Engineer: A lysine on one of the target's helices sits between two antibody glutamates. The target is a DRBM domain-containing protein from Salvia.

Its sequence is: MLSQECRNPSPNFSNPTSSTVSVNSNNQSDFVKGSAKAYLHLLCTAKHWKQPLFECCNEEGPPHIKLFTFKVSILSEVGFVILESYSHARSTKKAAAEDAAEGALWCLKHMTI

The starting antibody Fv is: VH: QVQLVQSGAEVKKPGSSVKVSCKASGGTFRIAYDSWVRQAPGQGLEWMGSIDLLDGRANYAQKFQGRVTITADESTSTAYMELSSLRSEDTAVYYCAREKVLGFVHWGQGTLVTVSS VL: DIQMTQSPSSVSASVGDRVTITCRASQGIVDLLNWYQQKPGKAPKLLIYAADSLASGVPSRFSGSGSGTDFTLTISSLQPEDFATYYCQQELAGYTFGQGTKVEIK

Folding the sequences together gives this model.
Amino acid sequence: MLSQECRNPSPNFSNPTSSTVSVNSNNQSDFVKGSAKAYLHLLCTAKHWKQPLFECCNEEGPPHIKLFTFKVSILSEVGFVILESYSHARSTKKAAAEDAAEGALWCLKHMTI
Amino acid sequence: QVQLVQSGAEVKKPGSSVKVSCKASGGTFRIAYDSWVRQAPGQGLEWMGSIDLLDGRANYAQKFQGRVTITADESTSTAYMELSSLRSEDTAVYYCAREKVLGFVHWGQGTLVTVSS
Amino acid sequence: DIQMTQSPSSVSASVGDRVTITCRASQGIVDLLNWYQQKPGKAPKLLIYAADSLASGVPSRFSGSGSGTDFTLTISSLQPEDFATYYCQQELAGYTFGQGTKVEIK
Repeated sequence: MLSQECRNPSPNFSNPTSSTVSVNSNNQSDFVKGSAKAYLHLLCTAKHWKQPLFECCNEEGPPHIKLFTFKVSILSEVGFVILESYSHARSTKKAAAEDAAEGALWCLKHMTI
Repeated sequence: QVQLVQSGAEVKKPGSSVKVSCKASGGTFRIAYDSWVRQAPGQGLEWMGSIDLLDGRANYAQKFQGRVTITADESTSTAYMELSSLRSEDTAVYYCAREKVLGFVHWGQGTLVTVSS
Repeated sequence: DIQMTQSPSSVSASVGDRVTITCRASQGIVDLLNWYQQKPGKAPKLLIYAADSLASGVPSRFSGSGSGTDFTLTISSLQPEDFATYYCQQELAGYTFGQGTKVEIK
């Protein structure tokens, strides 16, 4: 049984101001050109896995600059944990969920079978 | 490197069954689907079914539902495909294939199954 | 059932030519489309996955594009070892292969 914790690699996923370049297929674009969360749902459907489970696992900082960390869990059809991916701390829950999904997709691409 | 090695060629009579094995070597057991794809002489590729190695659940193409059974034995790293009620049109090369996430990255060498009276 | 239709059925080409093969799905499959090369007597070999991602060890003269229903495999400069049959394959729902495109010496 495989269970793995994953995260976006630091260099490209920690550079948020390069958004205009990302349109041309860059860091995350091996699998996806839109929402990583949406693509991960699609992939789980195609692989007959349960839909991805997103959880906010940490909140830090004062209320007006609070940061969120999300975990996404990928489960087999019968509930075995395939992998878990943690986001970097992000300023919104939506951004944290997307970051967690990006990490999961990266890990799935680079896993050895 | 992962290698998939299949059992040898078989000659079968109509109405019988065949069971082809596919042993994985040179890698570790991980998240994977083992799939079975056949190719009749001069024809294209046809997916038959797959098994999720993590939980042992199999999924079959509608055409083969009821005639094909796909299983796996984790302890020996071997997958099996059994096709029953064989007909002459089942004469084909049967491949096992393994995907990483998308796409069949590893293929066995193929097993020729000839169905003739 | 998602039908996959390749065009052309065969192409006759010379070394150095650009070869383009198309694949159409009967419904949208996003980018869950793969391309394979098969030589006579051999198992297929994965070339492209997820419409445009090059598989490990595949030469850069191979490229893929498309999304939704229409997909293209391009060989930018045909080499002698590229004479083979090429298949597309969707994996959104089950796995369906196109009928194949044979690339032969002119």

What holds them together?

Analyst: All structures and binding effects here come from calculation, not experiment. With each chain numbered sequentially, that lysine is target K47, which forms salt bridges with heavy-chain E99 and light-chain E91. The light chain also meets target Y39 and L42, while the heavy chain covers L43, F80, I82 and M111.

Engineer: What does heavy-chain R30T with light-chain L92W do?

Analyst: It underperforms in silico. In CDR-H1, T30 trades target L2 for I113. In CDR-L3, W92 keeps target L42 and adds A46, but light-chain L32 loses L42 and heavy-chain K100 loses its hydrogen bond to the target K109 backbone. The bulky ring may displace its neighbors, though either mutation could be responsible.

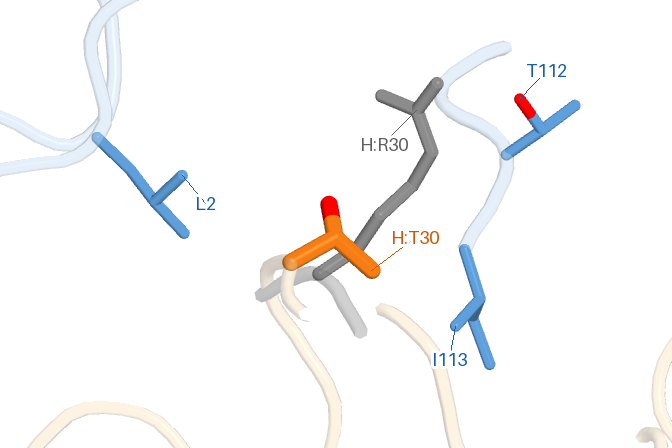
Heavy-chain R30T near target L2, T112 and I113, with the old side chain gray, the new one orange and the target's residues blue. Here and below, any dashes link polar atoms that lie close in one sampled model; the text follows the consensus of the predictions, so the two can differ.

Engineer: And heavy-chain L54V/L102I?

Analyst: Predicted binding is about level, so the start remains the working design. The shorter V54 in CDR-H2 keeps target F80 but loses M1 and I82, while I102 in CDR-H3 still meets F31 and L43. Both remain hydrophobic, which may suffice.

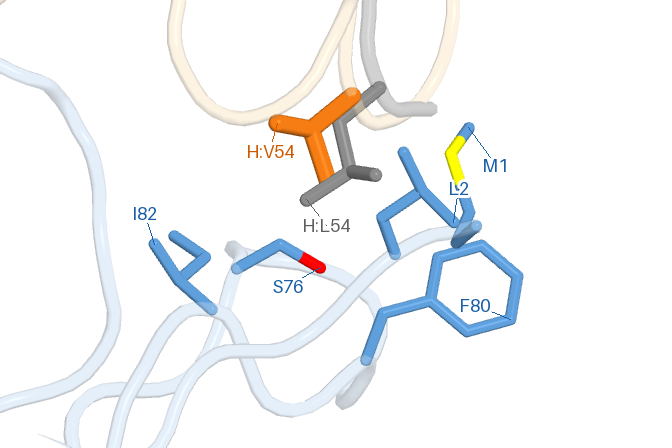
Heavy-chain L54V near target M1, L2, F80 and I82.

Engineer: How about heavy-chain E99Y with light-chain L32G/D52K?

Analyst: That design is far less likely to bind, by the model, and has no reliable placement. It removes an acid from target K47, strips away a side chain resting on L42, and reverses a CDR-L2 charge that had no stable contact. Their effects cannot be separated.

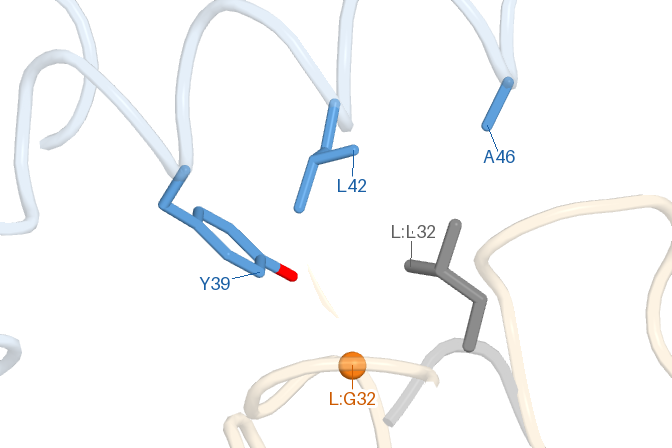
Light-chain L32G near target Y39, L42 and A46.

Engineer: What about heavy-chain E99V alone?

Analyst: It is expected to make little difference and is not kept. Valine only grazes target K47, and the heavy-chain K100 bond to K109 and light-chain L92 contact with L42 also go. The salt bridge seems dispensable, perhaps because light-chain E91 still pairs with the lysine.

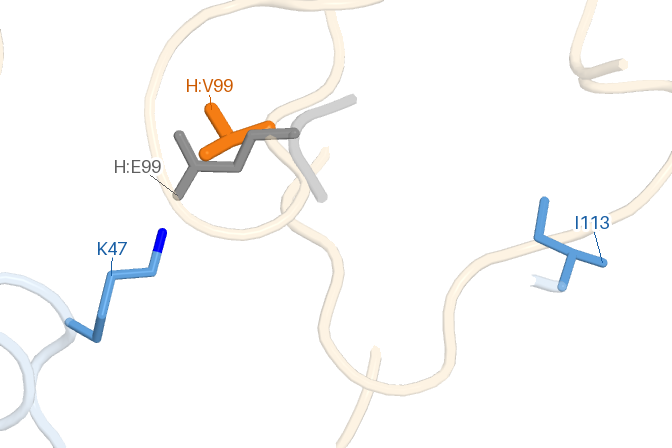
Heavy-chain E99V near target K47 and I113.

Engineer: What comes of heavy-chain T28W/D55F with light-chain D31N?

Analyst: They are predicted to weaken binding greatly, leaving the complex's arrangement uncertain. Previously, T28 brushed target I113, D55 lay against V78 and F80, and D31 hydrogen-bonded to Y39. The large new rings may not fit, but no single mutation can be blamed.

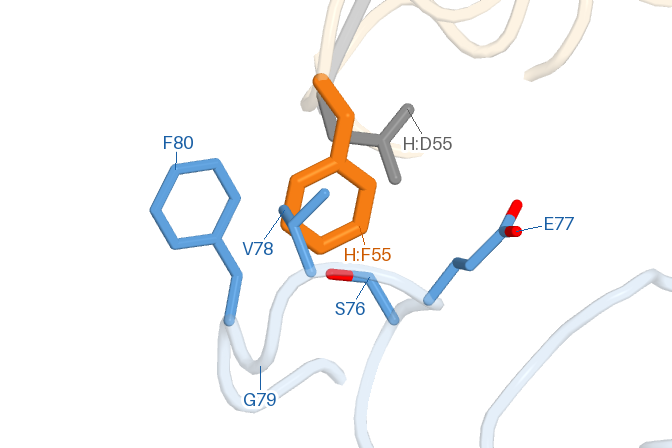
Heavy-chain D55F, laid onto the earlier design's pose, near target S76, E77, V78 and F80.

Engineer: And heavy-chain Y33E/R98V with light-chain D31I?

Analyst: The combination is expected to hurt. E33 loses the tyrosine's hydrogen bond to the target K47 backbone, and V98 loses a faint touch on I113. Light-chain I31 rests on target Y39 but cannot hydrogen-bond through its side chain. The light-chain E91 salt bridge also disappears, so several losses could contribute.

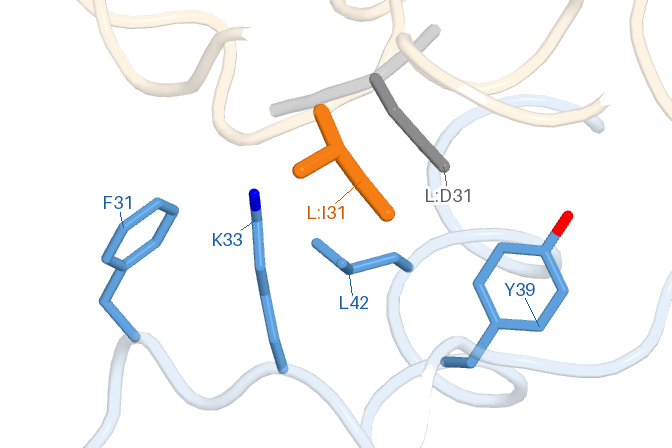
Light-chain D31I near target F31, Y39 and L42.

Engineer: What happens with light-chain L32Y?

Analyst: It underperforms badly in silico, with no dependable binding geometry. This CDR-L1 leucine sat against target L42, and this time the effect belongs to one mutation. Tyrosine is probably too bulky or polar for that spot on the helix.

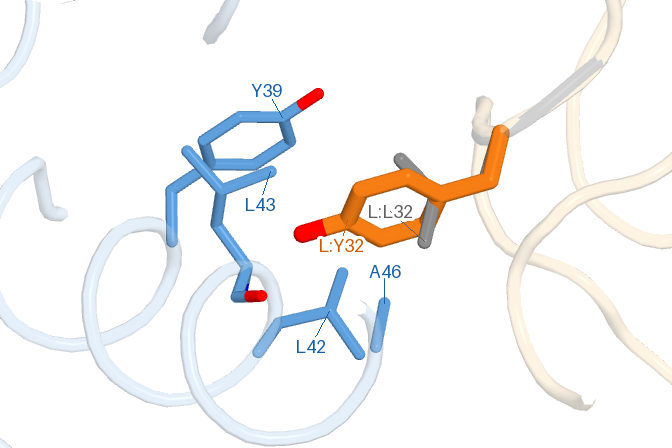
Light-chain L32Y, laid onto the earlier design's pose, near target Y39, L42, L43 and A46.

Engineer: How does heavy-chain E99W/K100Y with light-chain D31V fare?

Analyst: It is predicted to diminish binding sharply, and its position on the target is unresolved. The replaced residues made polar contacts with target K47, the K109 and M111 backbone, and Y39. Since valine is tolerated at heavy-chain 99 and both designs with a ring there fare badly, crowding is plausible, though unproven.

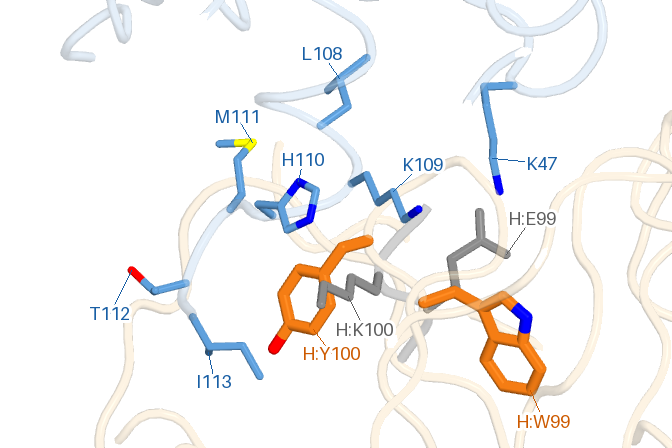
Heavy-chain E99W/K100Y near target K47, K109, M111 and I113.

Engineer: And heavy-chain H106N?

Analyst: The prediction hardly moves, so the working design stands. The histidine only skimmed target I113, and asparagine makes no lasting contact, suggesting a peripheral position. Heavy-chain D55 also loses target F80 without evident cost.

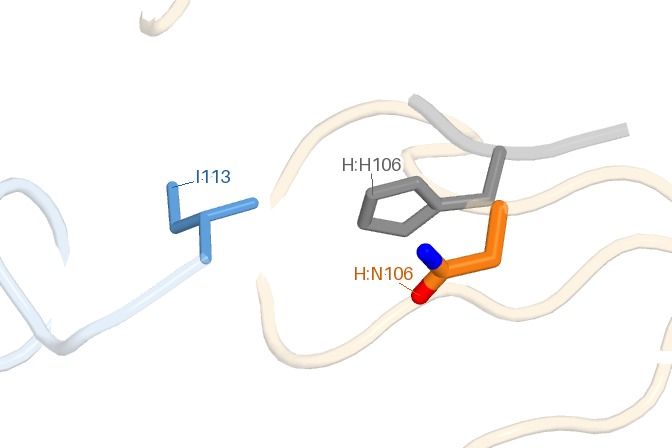
Heavy-chain H106N near target I113.

Engineer: What about heavy-chain K100R with light-chain V30L?

Analyst: They perform much like the working design in silico and are left out. R100 still touches target M111 but loses the backbone hydrogen bonds and I113, while L30 stays on L42. Some hydrophobic contacts elsewhere go too. The lysine's bonds appear unnecessary.

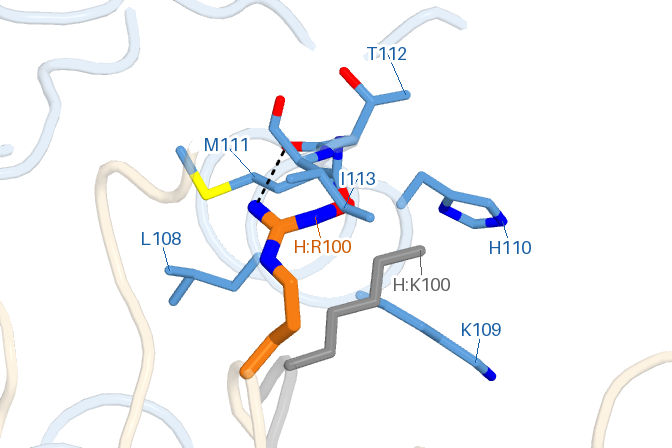
Heavy-chain K100R near target K109, M111 and I113.

Engineer: What does heavy-chain Y33N do?

Analyst: It is predicted to strengthen binding and enters the working design. Tyrosine lay against target K47 and bonded to its backbone, whereas asparagine scarcely reaches it. Heavy-chain K100 also loses its K109 bond and its packing on M111. These losses do not explain the gain.

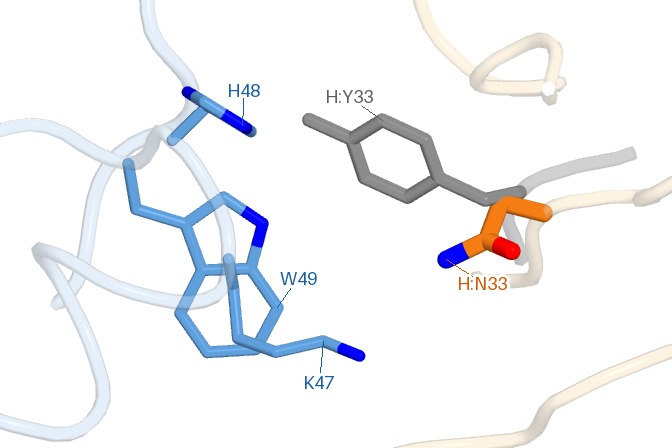
Heavy-chain Y33N near target K47, H48 and W49.

Engineer: And heavy-chain L54W/L102D on top of that?

Analyst: They are expected to hurt severely, and no trustworthy complex emerges. L54 lay on target F80 and I82, and L102 on L43. Tryptophan may overfill the first site, while aspartate brings a charge against a hydrophobic side chain. Either could account for it.

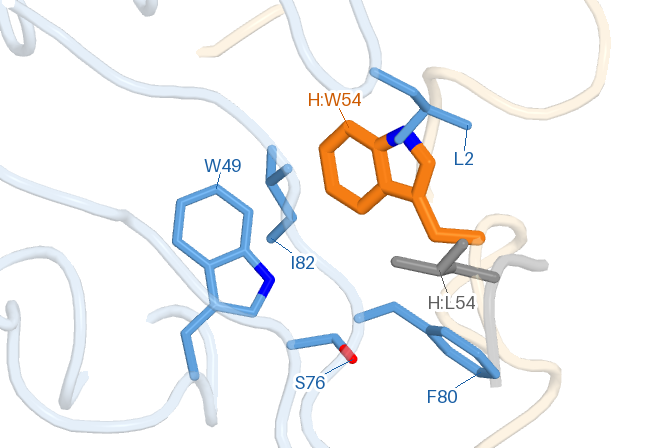
Heavy-chain L54W near target W49, F80 and I82.

Engineer: How about heavy-chain L102F/V105N with light-chain V30S?

Analyst: That design outperforms in silico, and all three mutations carry forward. F102 keeps target L43 and adds K109, whose long carbon chain can lie against a ring. Position 105 has no persistent contact before or after, and S30 gives up packing on L42, only brushing it and Y39. Phenylalanine is a plausible contributor, but its effect is not isolated.

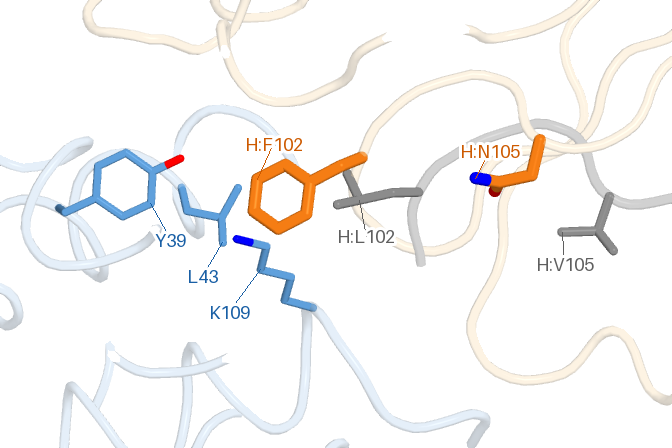
Heavy-chain L102F/V105N near target Y39, L43 and K109.

Engineer: What about heavy-chain K100V?

Analyst: Expected binding is essentially unchanged, so it is not adopted. The lysine by now only grazes target T112. Valine settles on M111, and light-chain Y49 gains T112, but these additions bring no evident advantage.

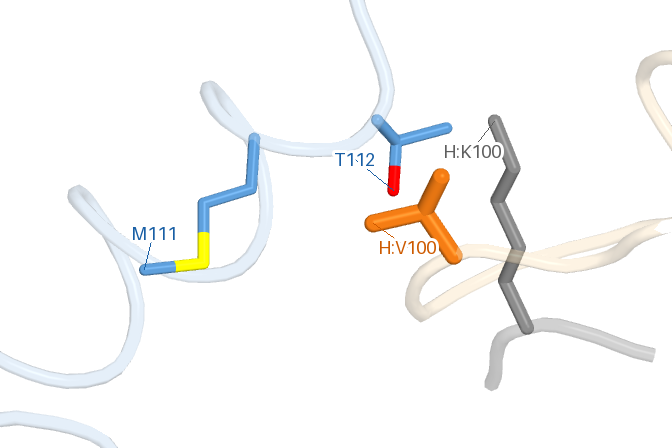
Heavy-chain K100V near target M111 and T112.

Engineer: And heavy-chain R57I/K100V together?

Analyst: The pair is predicted to boost binding and joins the working design. In CDR-H2, I57 keeps target E77 but loses arginine's hydrogen bond to the H48 backbone. Heavy-chain N59 now meets H48, and V100 rests on I113. Since K100V alone is neutral, R57I looks responsible, possibly in combination with it. The loop may seat better, even though heavy-chain D55 comes close to the like-charged E77.

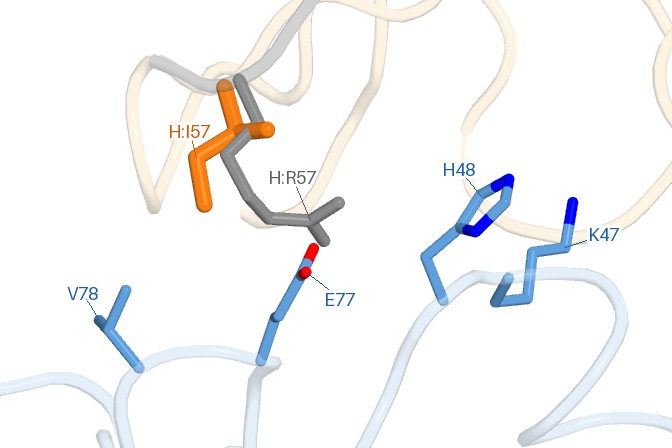
Heavy-chain R57I near target H48, E77 and V78.

Engineer: What follows from heavy-chain D55N/F102Y with light-chain S53T?

Analyst: The design is less likely to bind, by the model, and is set aside. N55 removes the like-charge pairing but loses hydrogen bonds to target S76 and the E77 and V78 backbone. Y102 keeps L43 and K109, while T53 retains a hydrogen bond to K109 and adds packing there. The aspartate's bonds may outweigh its repulsion, although the other mutations could also matter.

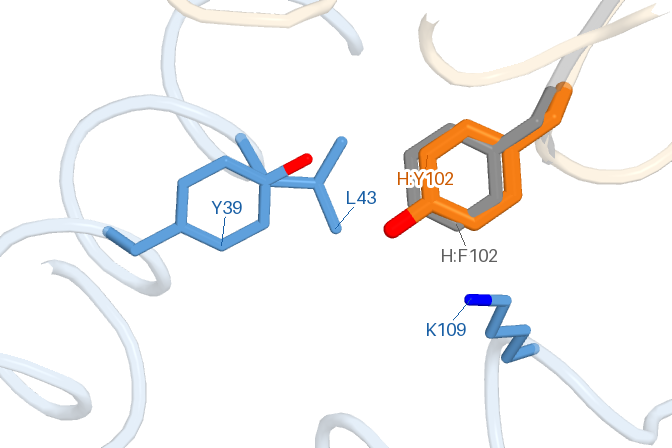
Heavy-chain F102Y near target Y39, L43 and K109.

Engineer: Which design is best overall?

Analyst: Heavy-chain Y33N/R57I/K100V/L102F/V105N with light-chain V30S far outperforms the start in silico, with a confidently modelled interface.

Its sequence is: VH: QVQLVQSGAEVKKPGSSVKVSCKASGGTFRIANDSWVRQAPGQGLEWMGSIDLLDGIANYAQKFQGRVTITADESTSTAYMELSSLRSEDTAVYYCAREVVFGFNHWGQGTLVTVSS VL: DIQMTQSPSSVSASVGDRVTITCRASQGISDLLNWYQQKPGKAPKLLIYAADSLASGVPSRFSGSGSGTDFTLTISSLQPEDFATYYCQQELAGYTFGQGTKVEIK

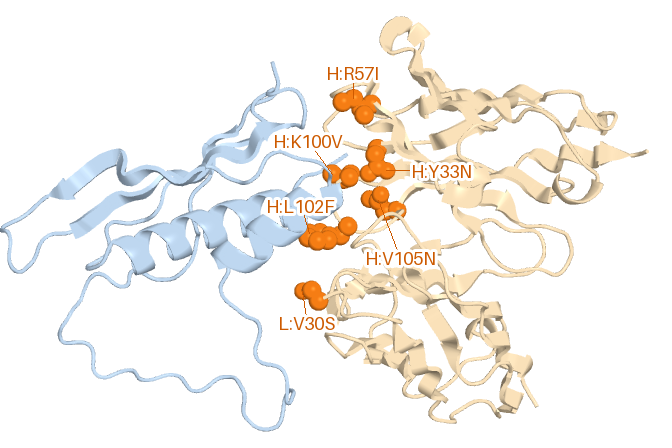
The final complex, with the target pale blue, the binder pale orange and side chains that differ from the start as orange spheres.

Engineer: So what does this target want from a binder?

Analyst: The predictions favor an acid beside target K47, supplied by light-chain E91 and the replaceable heavy-chain E99, with the heavy-chain V101 backbone also bonding to it. They favor hydrophobic cover: heavy-chain F102 on target L43 and K109, L54 on F80, I31 on I82 and M111, and light-chain L92 on L42. The best design also has hydrogen bonds from heavy-chain D55 to target S76 and the adjoining loop, light-chain D31 to Y39, and light-chain S53 to K109.

At heavy-chain 33, asparagine is favored over tyrosine, and at 57, isoleucine over arginine when paired with V100. The clearest thing to avoid is tyrosine at light-chain 32. Less certainly, because they come with other mutations, the predictions disfavor large rings at heavy-chain 54, 55 and 99, a charge at heavy-chain 102, and replacing heavy-chain D55 or light-chain D31.